# Interface mutations in a nanobody designed against a HigB family toxin

The target is a HigB family toxin from a type II toxin-antitoxin system of Duganella.

Target sequence: MRLVSLKVLKDFCSRRPDASGSVRQWAQRIDSITPGNFSELRSFFGSVDHISPFTVFNLGGNKFRLIATVHYASGAVFIRWMLTHAEYDKWTRRYLQGKIKK

The site is largely helical and mixes hydrophobic, polar and charged side chains. The binder is a 113-residue nanobody, numbered sequentially along its chain.

Starting binder sequence: QVQLQESGGGLVQPGGSLRLSCAASGTGFDDFWMGWYRQAPGKERELVASIFAKDDTTYAESVEGRFTISRDNVKNTLYLQMNSLKPEDTAMYYCRDRDTNSWGQGTQVTVSS

The predicted pose of the binder on its target:
């Protein structure tokens, strides 16, 4: 699938160099697949959640969360956030409060 | 808009060496994820080598141990050192900046006795 907004990942790897290897592996896998729906996408990853309209990937053995919008028809992944586990806890509270721009 | 220009291709005998260069210029250039790809006639374009973040390198199995990717961030230049060249390495070689999804126009490598 085509990746959009790799800057989000660059900025995160700058502040968390320990994420670099798992981010690369995720990016390479996404680049090599063309799933038609969430069920197919999930078959390529060990742990993926759908939190409408977002798809949430676990990276680095659950240390990191990558949040994207996946457009299956156009074959594009828009990277929205790259977060630590603690940052993701804050994000989910804001999501439930309706404070996350969809 | 990033601009990529490959150079260093040519005709070389089997067992020979070449060094490819990719000069990057323009706005929006990012050295986060760059790579070399190749396309032989009648084949799909394939990844040869990539460099991710600072120094995380990946190689195709067919070139591992023979090719080395590197870059000079002062000159904004990506390199591919190709040693022990084989006829099956004959292809058009392309530089890619994955962040901008930009491609160079390519440089031909021909390995022939």

All structures and binding effects are computed by a prediction model rather than measured. Each variant is compared with the parent sequence, the best design up to that point.

## 1. Aspartate 56 to threonine

Binder Asp56, in CDR2, lies against target Arg24 and forms a salt bridge with it. The binder with threonine here is predicted to bind less avidly than the parent sequence, which is retained. The model cannot place the variant reliably, plausibly because a neutral side chain gives up the charge pairing.

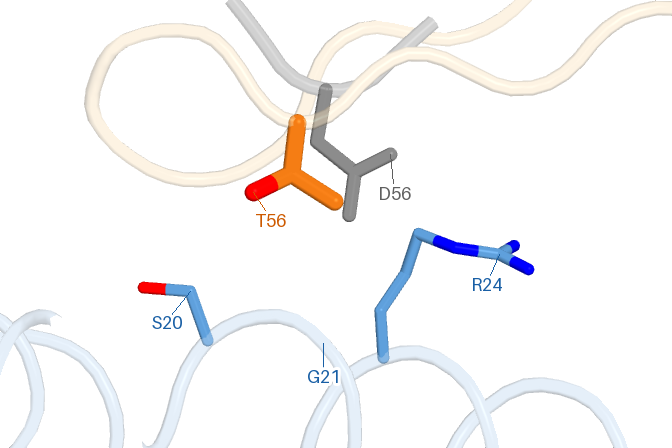
Aspartate 56 to threonine near target Ser20, Gly21 and Arg24, with the old side chain gray, the new one orange and target residues blue. Dashes in these pictures mark polar contacts in a single prediction; the text follows the consensus of the predictions, so the two can differ.

## 2. Aspartate 56 to histidine

The same partner of target Arg24 becomes histidine. According to the prediction, this makes the binder worse at holding the target, and Asp56 stays. The binding geometry is again uncertain. Histidine can form hydrogen bonds, but probably cannot substitute for a carboxylate beside arginine.

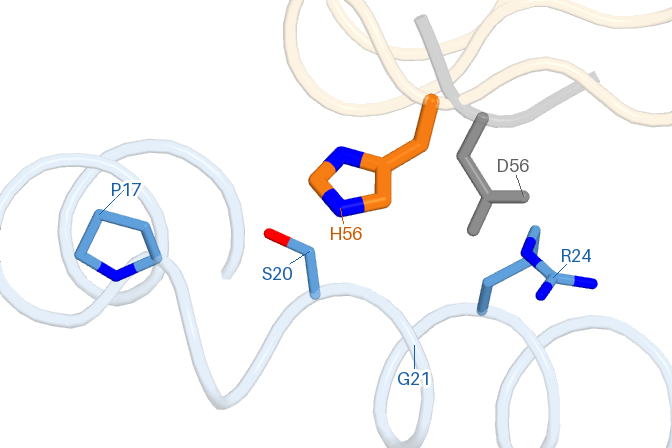
Aspartate 56 to histidine, with target Pro17, Ser20, Gly21 and Arg24.

## 3. Phenylalanine 32 to valine and phenylalanine 52 to tyrosine

Binder Phe32, in CDR1, rests on target Leu9, Lys10 and Cys13, while binder Phe52, in CDR2, covers target Val23 and Arg24. On this prediction, the two mutations would weaken binding, and neither is kept. No dependable pose emerges. Valine removes hydrophobic surface and tyrosine adds a hydroxyl that may need a partner, but their effects cannot be separated.

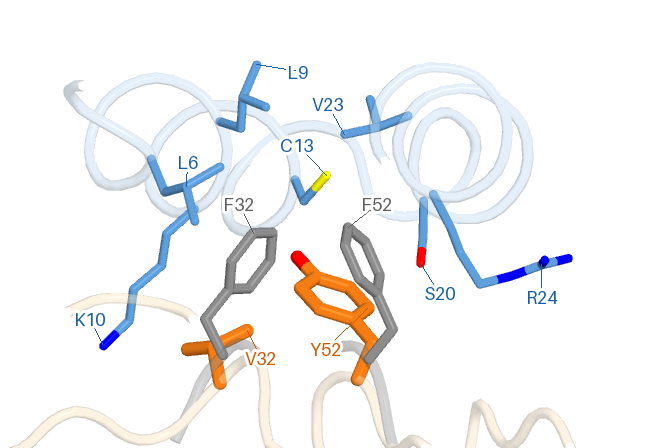
Phenylalanine 32 to valine and phenylalanine 52 to tyrosine, overlaid on the earlier design's pose, with target Leu6, Leu9, Lys10, Cys13, Ser20, Val23 and Arg24.

## 4. Aspartate 30 to methionine and aspartate 56 to glutamate

Binder Asp30, in CDR1, touches and forms a salt bridge with target Lys10, as Asp56 does with target Arg24. The double variant shows a gain in predicted affinity and becomes the parent sequence.

Met30 lies against target Leu6 and Lys7 and makes a backbone hydrogen bond to Lys10. Glu56 keeps the Arg24 salt bridge and also reaches target Ser20. Added hydrophobic contact and a longer acid could each help, and this variant alone cannot assign the credit.

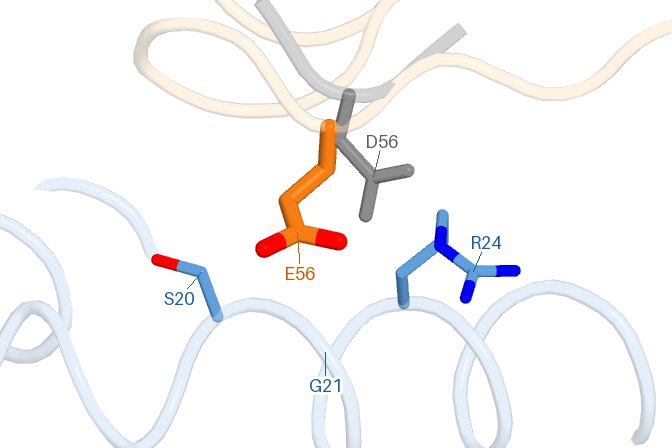
Aspartate 56 to glutamate, with target Ser20, Gly21 and Arg24.

## 5. Threonine 58 to aspartate

Binder Thr58, in CDR2, hydrogen-bonds to target Gln28. With aspartate in its place, the modelled complex is about as stable as before, and Thr58 is retained. Asp58 preserves the hydrogen bond and adds a salt bridge to target Arg24. That arginine already pairs with binder Glu56, so another acid may have little to offer.

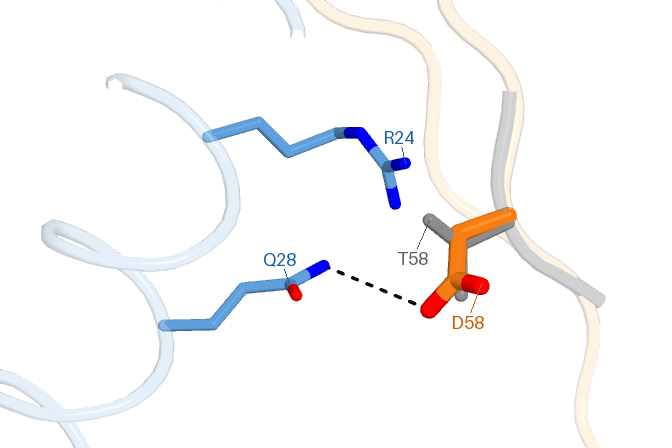
Threonine 58 to aspartate, with target Arg24 and Gln28.

## 6. Phenylalanine 52 to leucine

In the parent sequence, binder Phe52 contacts target Val23, Arg24 and Ala27. Checked in silico, leucine looks like a large downgrade and is discarded. The model finds no convincing arrangement for the complex. Hydrophobicity alone seems insufficient, perhaps because this patch needs the broad, flat face of a ring.

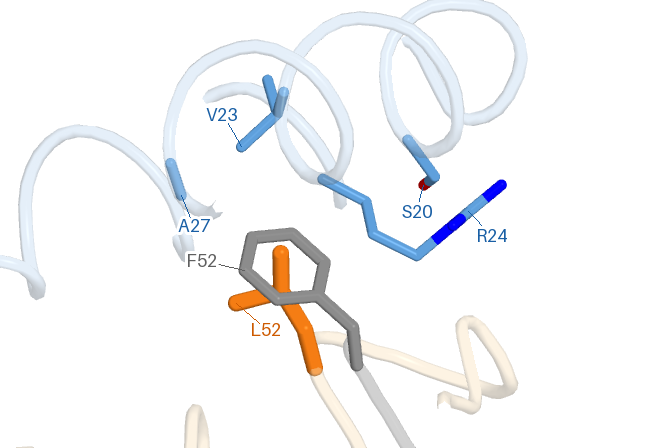
Phenylalanine 52 to leucine, with target Ser20, Val23, Arg24 and Ala27.

## 7. Phenylalanine 52 to glutamate

The ring over target Val23, Arg24 and Ala27 is now exchanged for an acid. This binder is expected to bind far less avidly than the parent sequence, so Phe52 stays. Its placement is unresolved. Although Arg24 is close, glutamate would remove aromatic packing and put a charge against nonpolar valine and alanine.

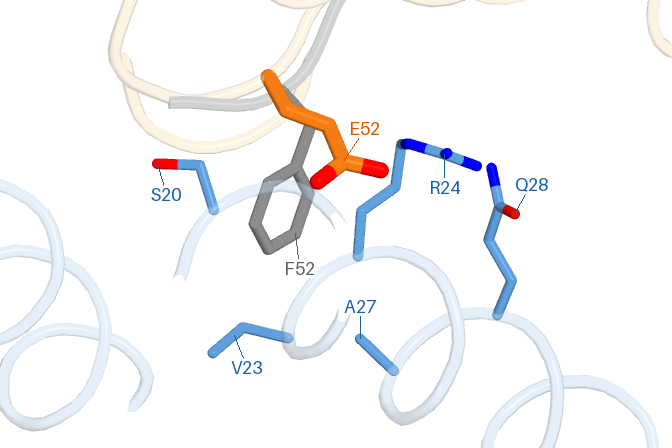
Phenylalanine 52 to glutamate, overlaid on the earlier design's pose, with target Ser20, Val23, Arg24, Ala27 and Gln28.

## 8. Asparagine 101 to tryptophan

Binder Asn101, in CDR3, only grazes target Arg2. According to the prediction, tryptophan makes the binder much worse at holding the target, and it is not kept. The pose becomes unreliable. So marginal a contact does not explain the loss, though a bulky ring might disturb the loop.

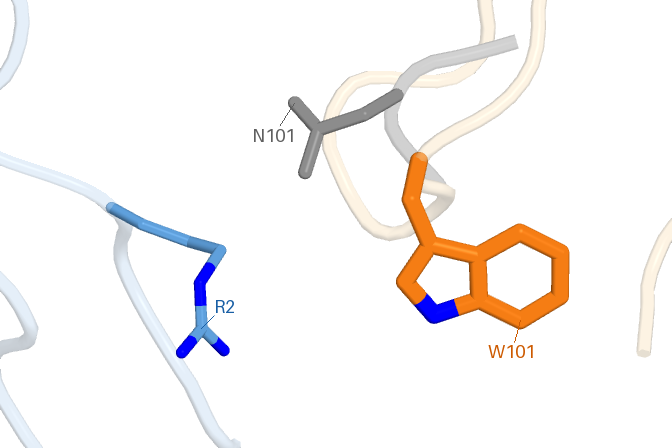
Asparagine 101 to tryptophan, with target Arg2.

## 9. Arginine 98 to tyrosine

Binder Arg98, in CDR3, lies against target Asp31 and forms a salt bridge with it. On this prediction, tyrosine would strengthen binding, and the variant becomes the parent sequence.

Tyr98 still rests on target Asp31, while binder Arg96 takes over the salt bridge. Binder Glu56 gains a hydrogen bond to target Ser20, and binder Phe52 loses contact with target Ala27. The likely benefit is that a rigid ring supplies packing while a neighboring arginine keeps the target's acid paired.

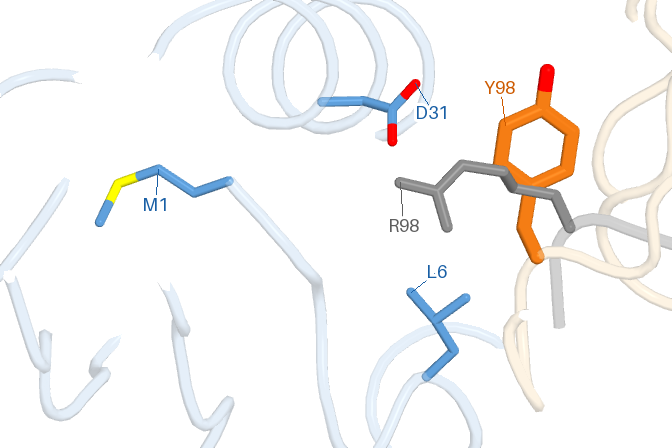
Arginine 98 to tyrosine, with target Met1, Leu6 and Asp31.

## 10. Tryptophan 33 to tyrosine

Binder Trp33, in CDR1, spans target Leu3, Leu6, Ala27, Gln28 and Asp31. The tyrosine variant shows a loss in predicted affinity, and Trp33 remains. Tyr33 reaches only Leu6 and Ala27, and binder Glu56 loses its hydrogen bond to target Ser20. The smaller ring apparently cannot cover this wide surface.

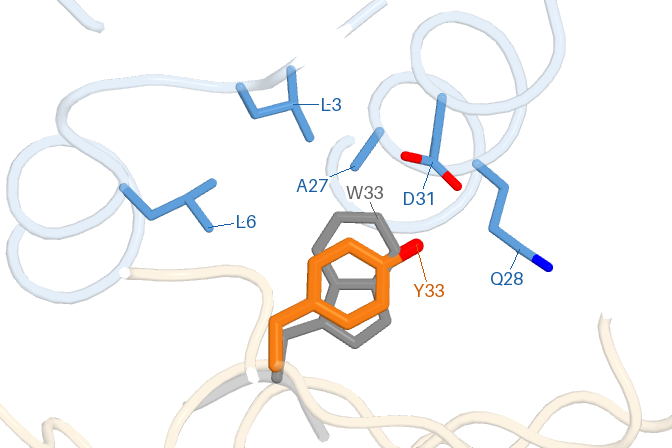
Tryptophan 33 to tyrosine, with target Leu3, Leu6, Ala27, Gln28 and Asp31.

## 11. Phenylalanine 52 to tryptophan

Binder Phe52 now touches target Val23 and Arg24. Owing to the change to tryptophan, the modelled complex strengthens, and this variant becomes the parent sequence.

Trp52 keeps those contacts, recovers target Ala27 and hydrogen-bonds to target Ser20. Indole offers a larger aromatic face together with an NH donor, which likely suits a nonpolar patch bordered by serine. This agrees with the poor predictions for leucine and glutamate, both of which lack a ring.

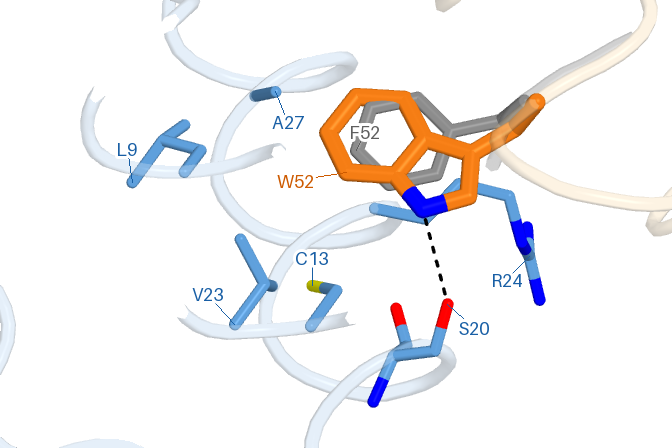
Phenylalanine 52 to tryptophan, with target Leu9, Cys13, Ser20, Val23, Arg24 and Ala27.

## 12. Aspartate 99 to tryptophan

Binder Asp99, in CDR3, sits against target Leu6. Checked in silico, tryptophan looks like a major downgrade, and Asp99 is retained.

Trp99 contacts target Leu6 and Lys7, the surface used by binder Met30. Met30 loses Leu6 and its backbone hydrogen bond to target Lys10, and instead lies against that lysine. Binder Trp33 gains Leu6, but binder Tyr98 leaves target Asp31. The new ring seems to displace well-placed neighbors.

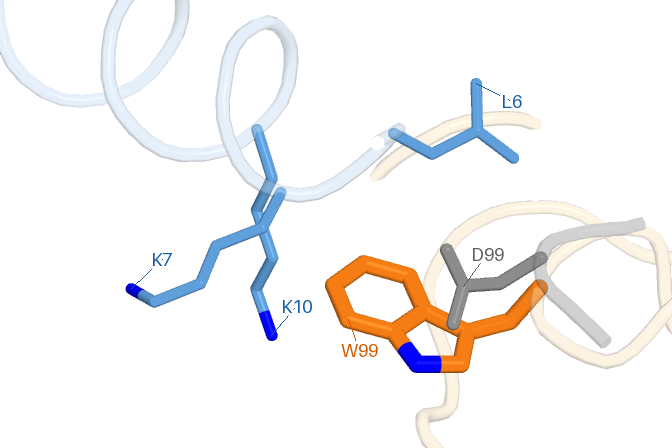
Aspartate 99 to tryptophan, with target Leu6, Lys7 and Lys10.

## 13. Tryptophan 52 to phenylalanine and aspartate 99 to tryptophan

Binder Trp52 engages target Ser20, Val23, Arg24 and Ala27, and binder Asp99 touches target Leu6. With both mutations, the binder is predicted to bind far less avidly than the parent sequence, and neither is adopted.

Phe52 retains only Val23 and Arg24. Trp99 again lies on target Leu6 and Lys7, and binder Met30 loses both, along with its hydrogen bond to target Lys10. Binder Asp31 gains a salt bridge to Lys10, and binder Phe32 and Trp33 pick up Leu6, evidently without compensating. Trp99 alone already causes a large predicted loss, so the share due to Phe52 is unclear.

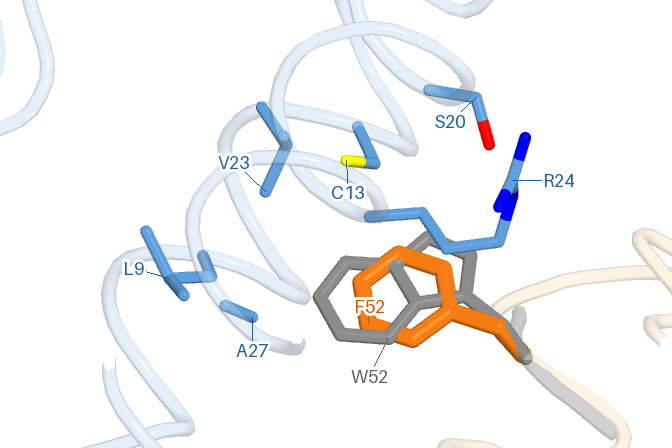
Tryptophan 52 to phenylalanine, with target Leu9, Cys13, Ser20, Val23, Arg24 and Ala27.

## 14. Threonine 58 to serine

Binder Thr58 supplies a hydrogen bond to target Gln28. According to the prediction, serine leaves the binder worse at holding the target, so threonine stays. Ser58 makes no persistent contact. Threonine's methyl group may help orient the hydroxyl, whereas aspartate, which was tolerated, kept the bond by other means.

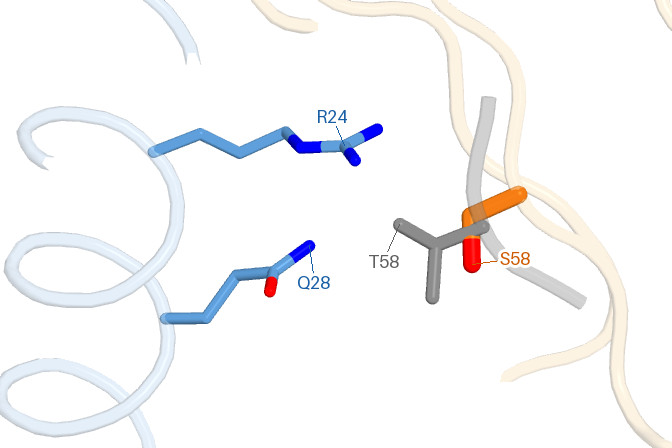
Threonine 58 to serine, with target Arg24 and Gln28.

## 15. Glutamate 56 to threonine

Binder Glu56 touches and hydrogen-bonds to target Ser20 and forms a salt bridge with target Arg24. On this prediction, threonine would make binding much weaker, and it is rejected.

Thr56 merely rests against Arg24. Elsewhere, binder Met30 loses target Leu6 and its hydrogen bond to target Lys10, while binder Asp31 pairs with that lysine. Removing the carboxylate appears to cost a local anchor and shift the wider interface.

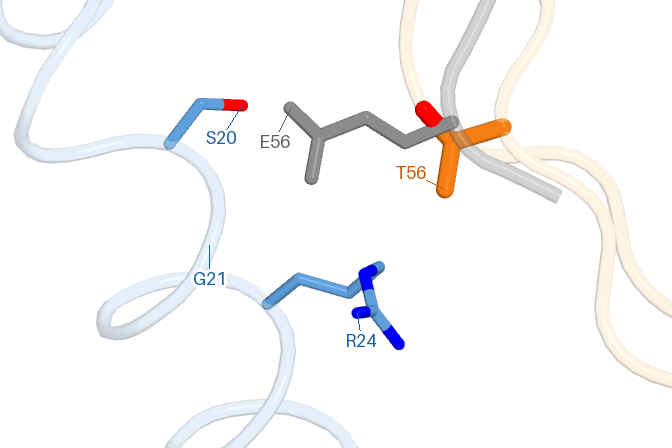
Glutamate 56 to threonine, with target Ser20, Gly21 and Arg24.

## 16. Methionine 30 to aspartate

Binder Met30 lies on target Leu6 and Lys7, with a backbone hydrogen bond to Lys10. Restoring the starting aspartate gives a large loss in predicted affinity, and Met30 is kept.

Asp30 regains its salt bridge with target Lys10 but no longer reaches Leu6 or Lys7. Hydrophobic packing seems to be worth more here than the ion pair. This single mutation suggests that Met30 contributed to the gain in variant 4.

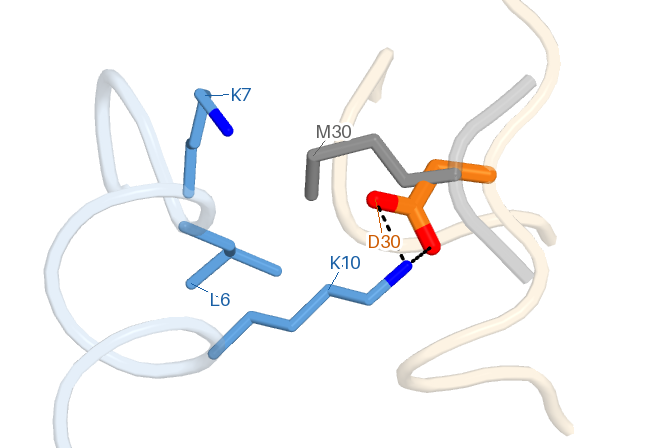
Methionine 30 to aspartate, with target Leu6, Lys7 and Lys10.

## 17. Glutamate 56 to asparagine

Binder Glu56, which links target Ser20 and Arg24, is replaced by a shorter, neutral amide. The modelled complex weakens sharply, and the parent sequence stands. Asn56 touches Arg24 but has neither the salt bridge nor the Ser20 contacts. As with threonine and histidine, polarity without negative charge appears inadequate.

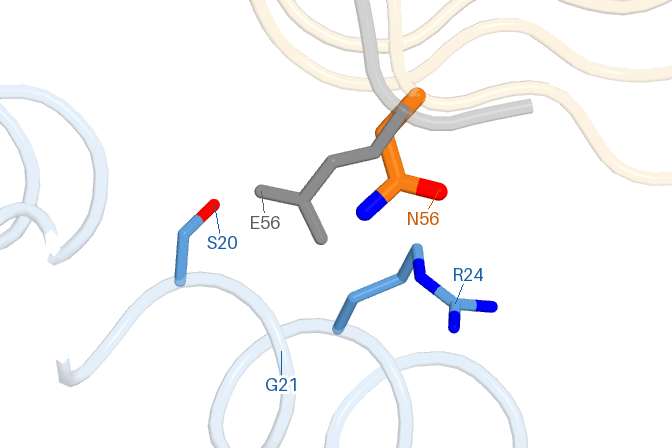
Glutamate 56 to asparagine, with target Ser20, Gly21 and Arg24.

## The resulting design and what the target favors

The best design is variant 11, which carries aspartate 30 to methionine, phenylalanine 52 to tryptophan, aspartate 56 to glutamate and arginine 98 to tyrosine. It is predicted to bind far better than the starting sequence, with a confidently modelled interface.

Final binder sequence: QVQLQESGGGLVQPGGSLRLSCAASGTGFMDFWMGWYRQAPGKERELVASIWAKDETTYAESVEGRFTISRDNVKNTLYLQMNSLKPEDTAMYYCRDYDTNSWGQGTQVTVSS

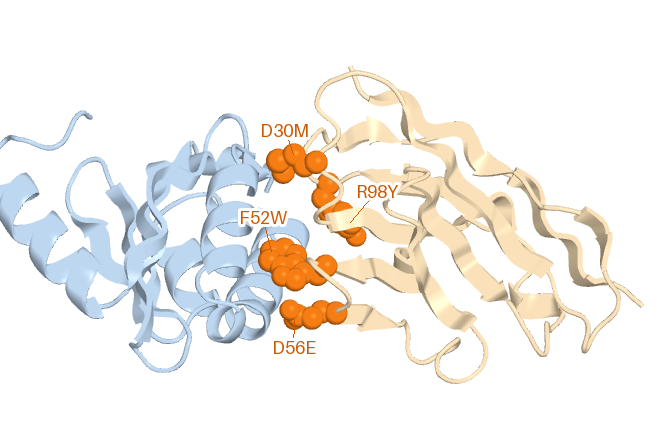
The whole final complex, with the target pale blue, the binder pale orange and side chains that differ from the start as orange spheres.

The predictions favor large aromatic side chains at binder positions 33 and 52. Trp33 covers target Leu3, Ala27, Gln28 and Asp31, and Trp52 covers target Val23, Arg24 and Ala27 while hydrogen-bonding to Ser20. Methionine is preferred over aspartate at position 30, against target Leu6 and Lys7. Binder Phe32 rests on target Leu9 and Lys10, although it is never tested alone.

Among polar contacts, the predictions favor an acid at binder position 56 for target Arg24, with glutamate also reaching Ser20. Position 58 should hold a hydrogen bond to target Gln28, as threonine and aspartate do. Beside target Asp31, tyrosine is preferred at position 98, with binder Arg96 providing the salt bridge.

The predictions disfavor neutral residues at 56, nonaromatic residues at 52, a smaller ring at 33, serine at 58 and tryptophan at 99 or 101. Extra bulk or an extra salt bridge is not in itself expected to help, particularly where a neighboring binder residue already serves that part of the target.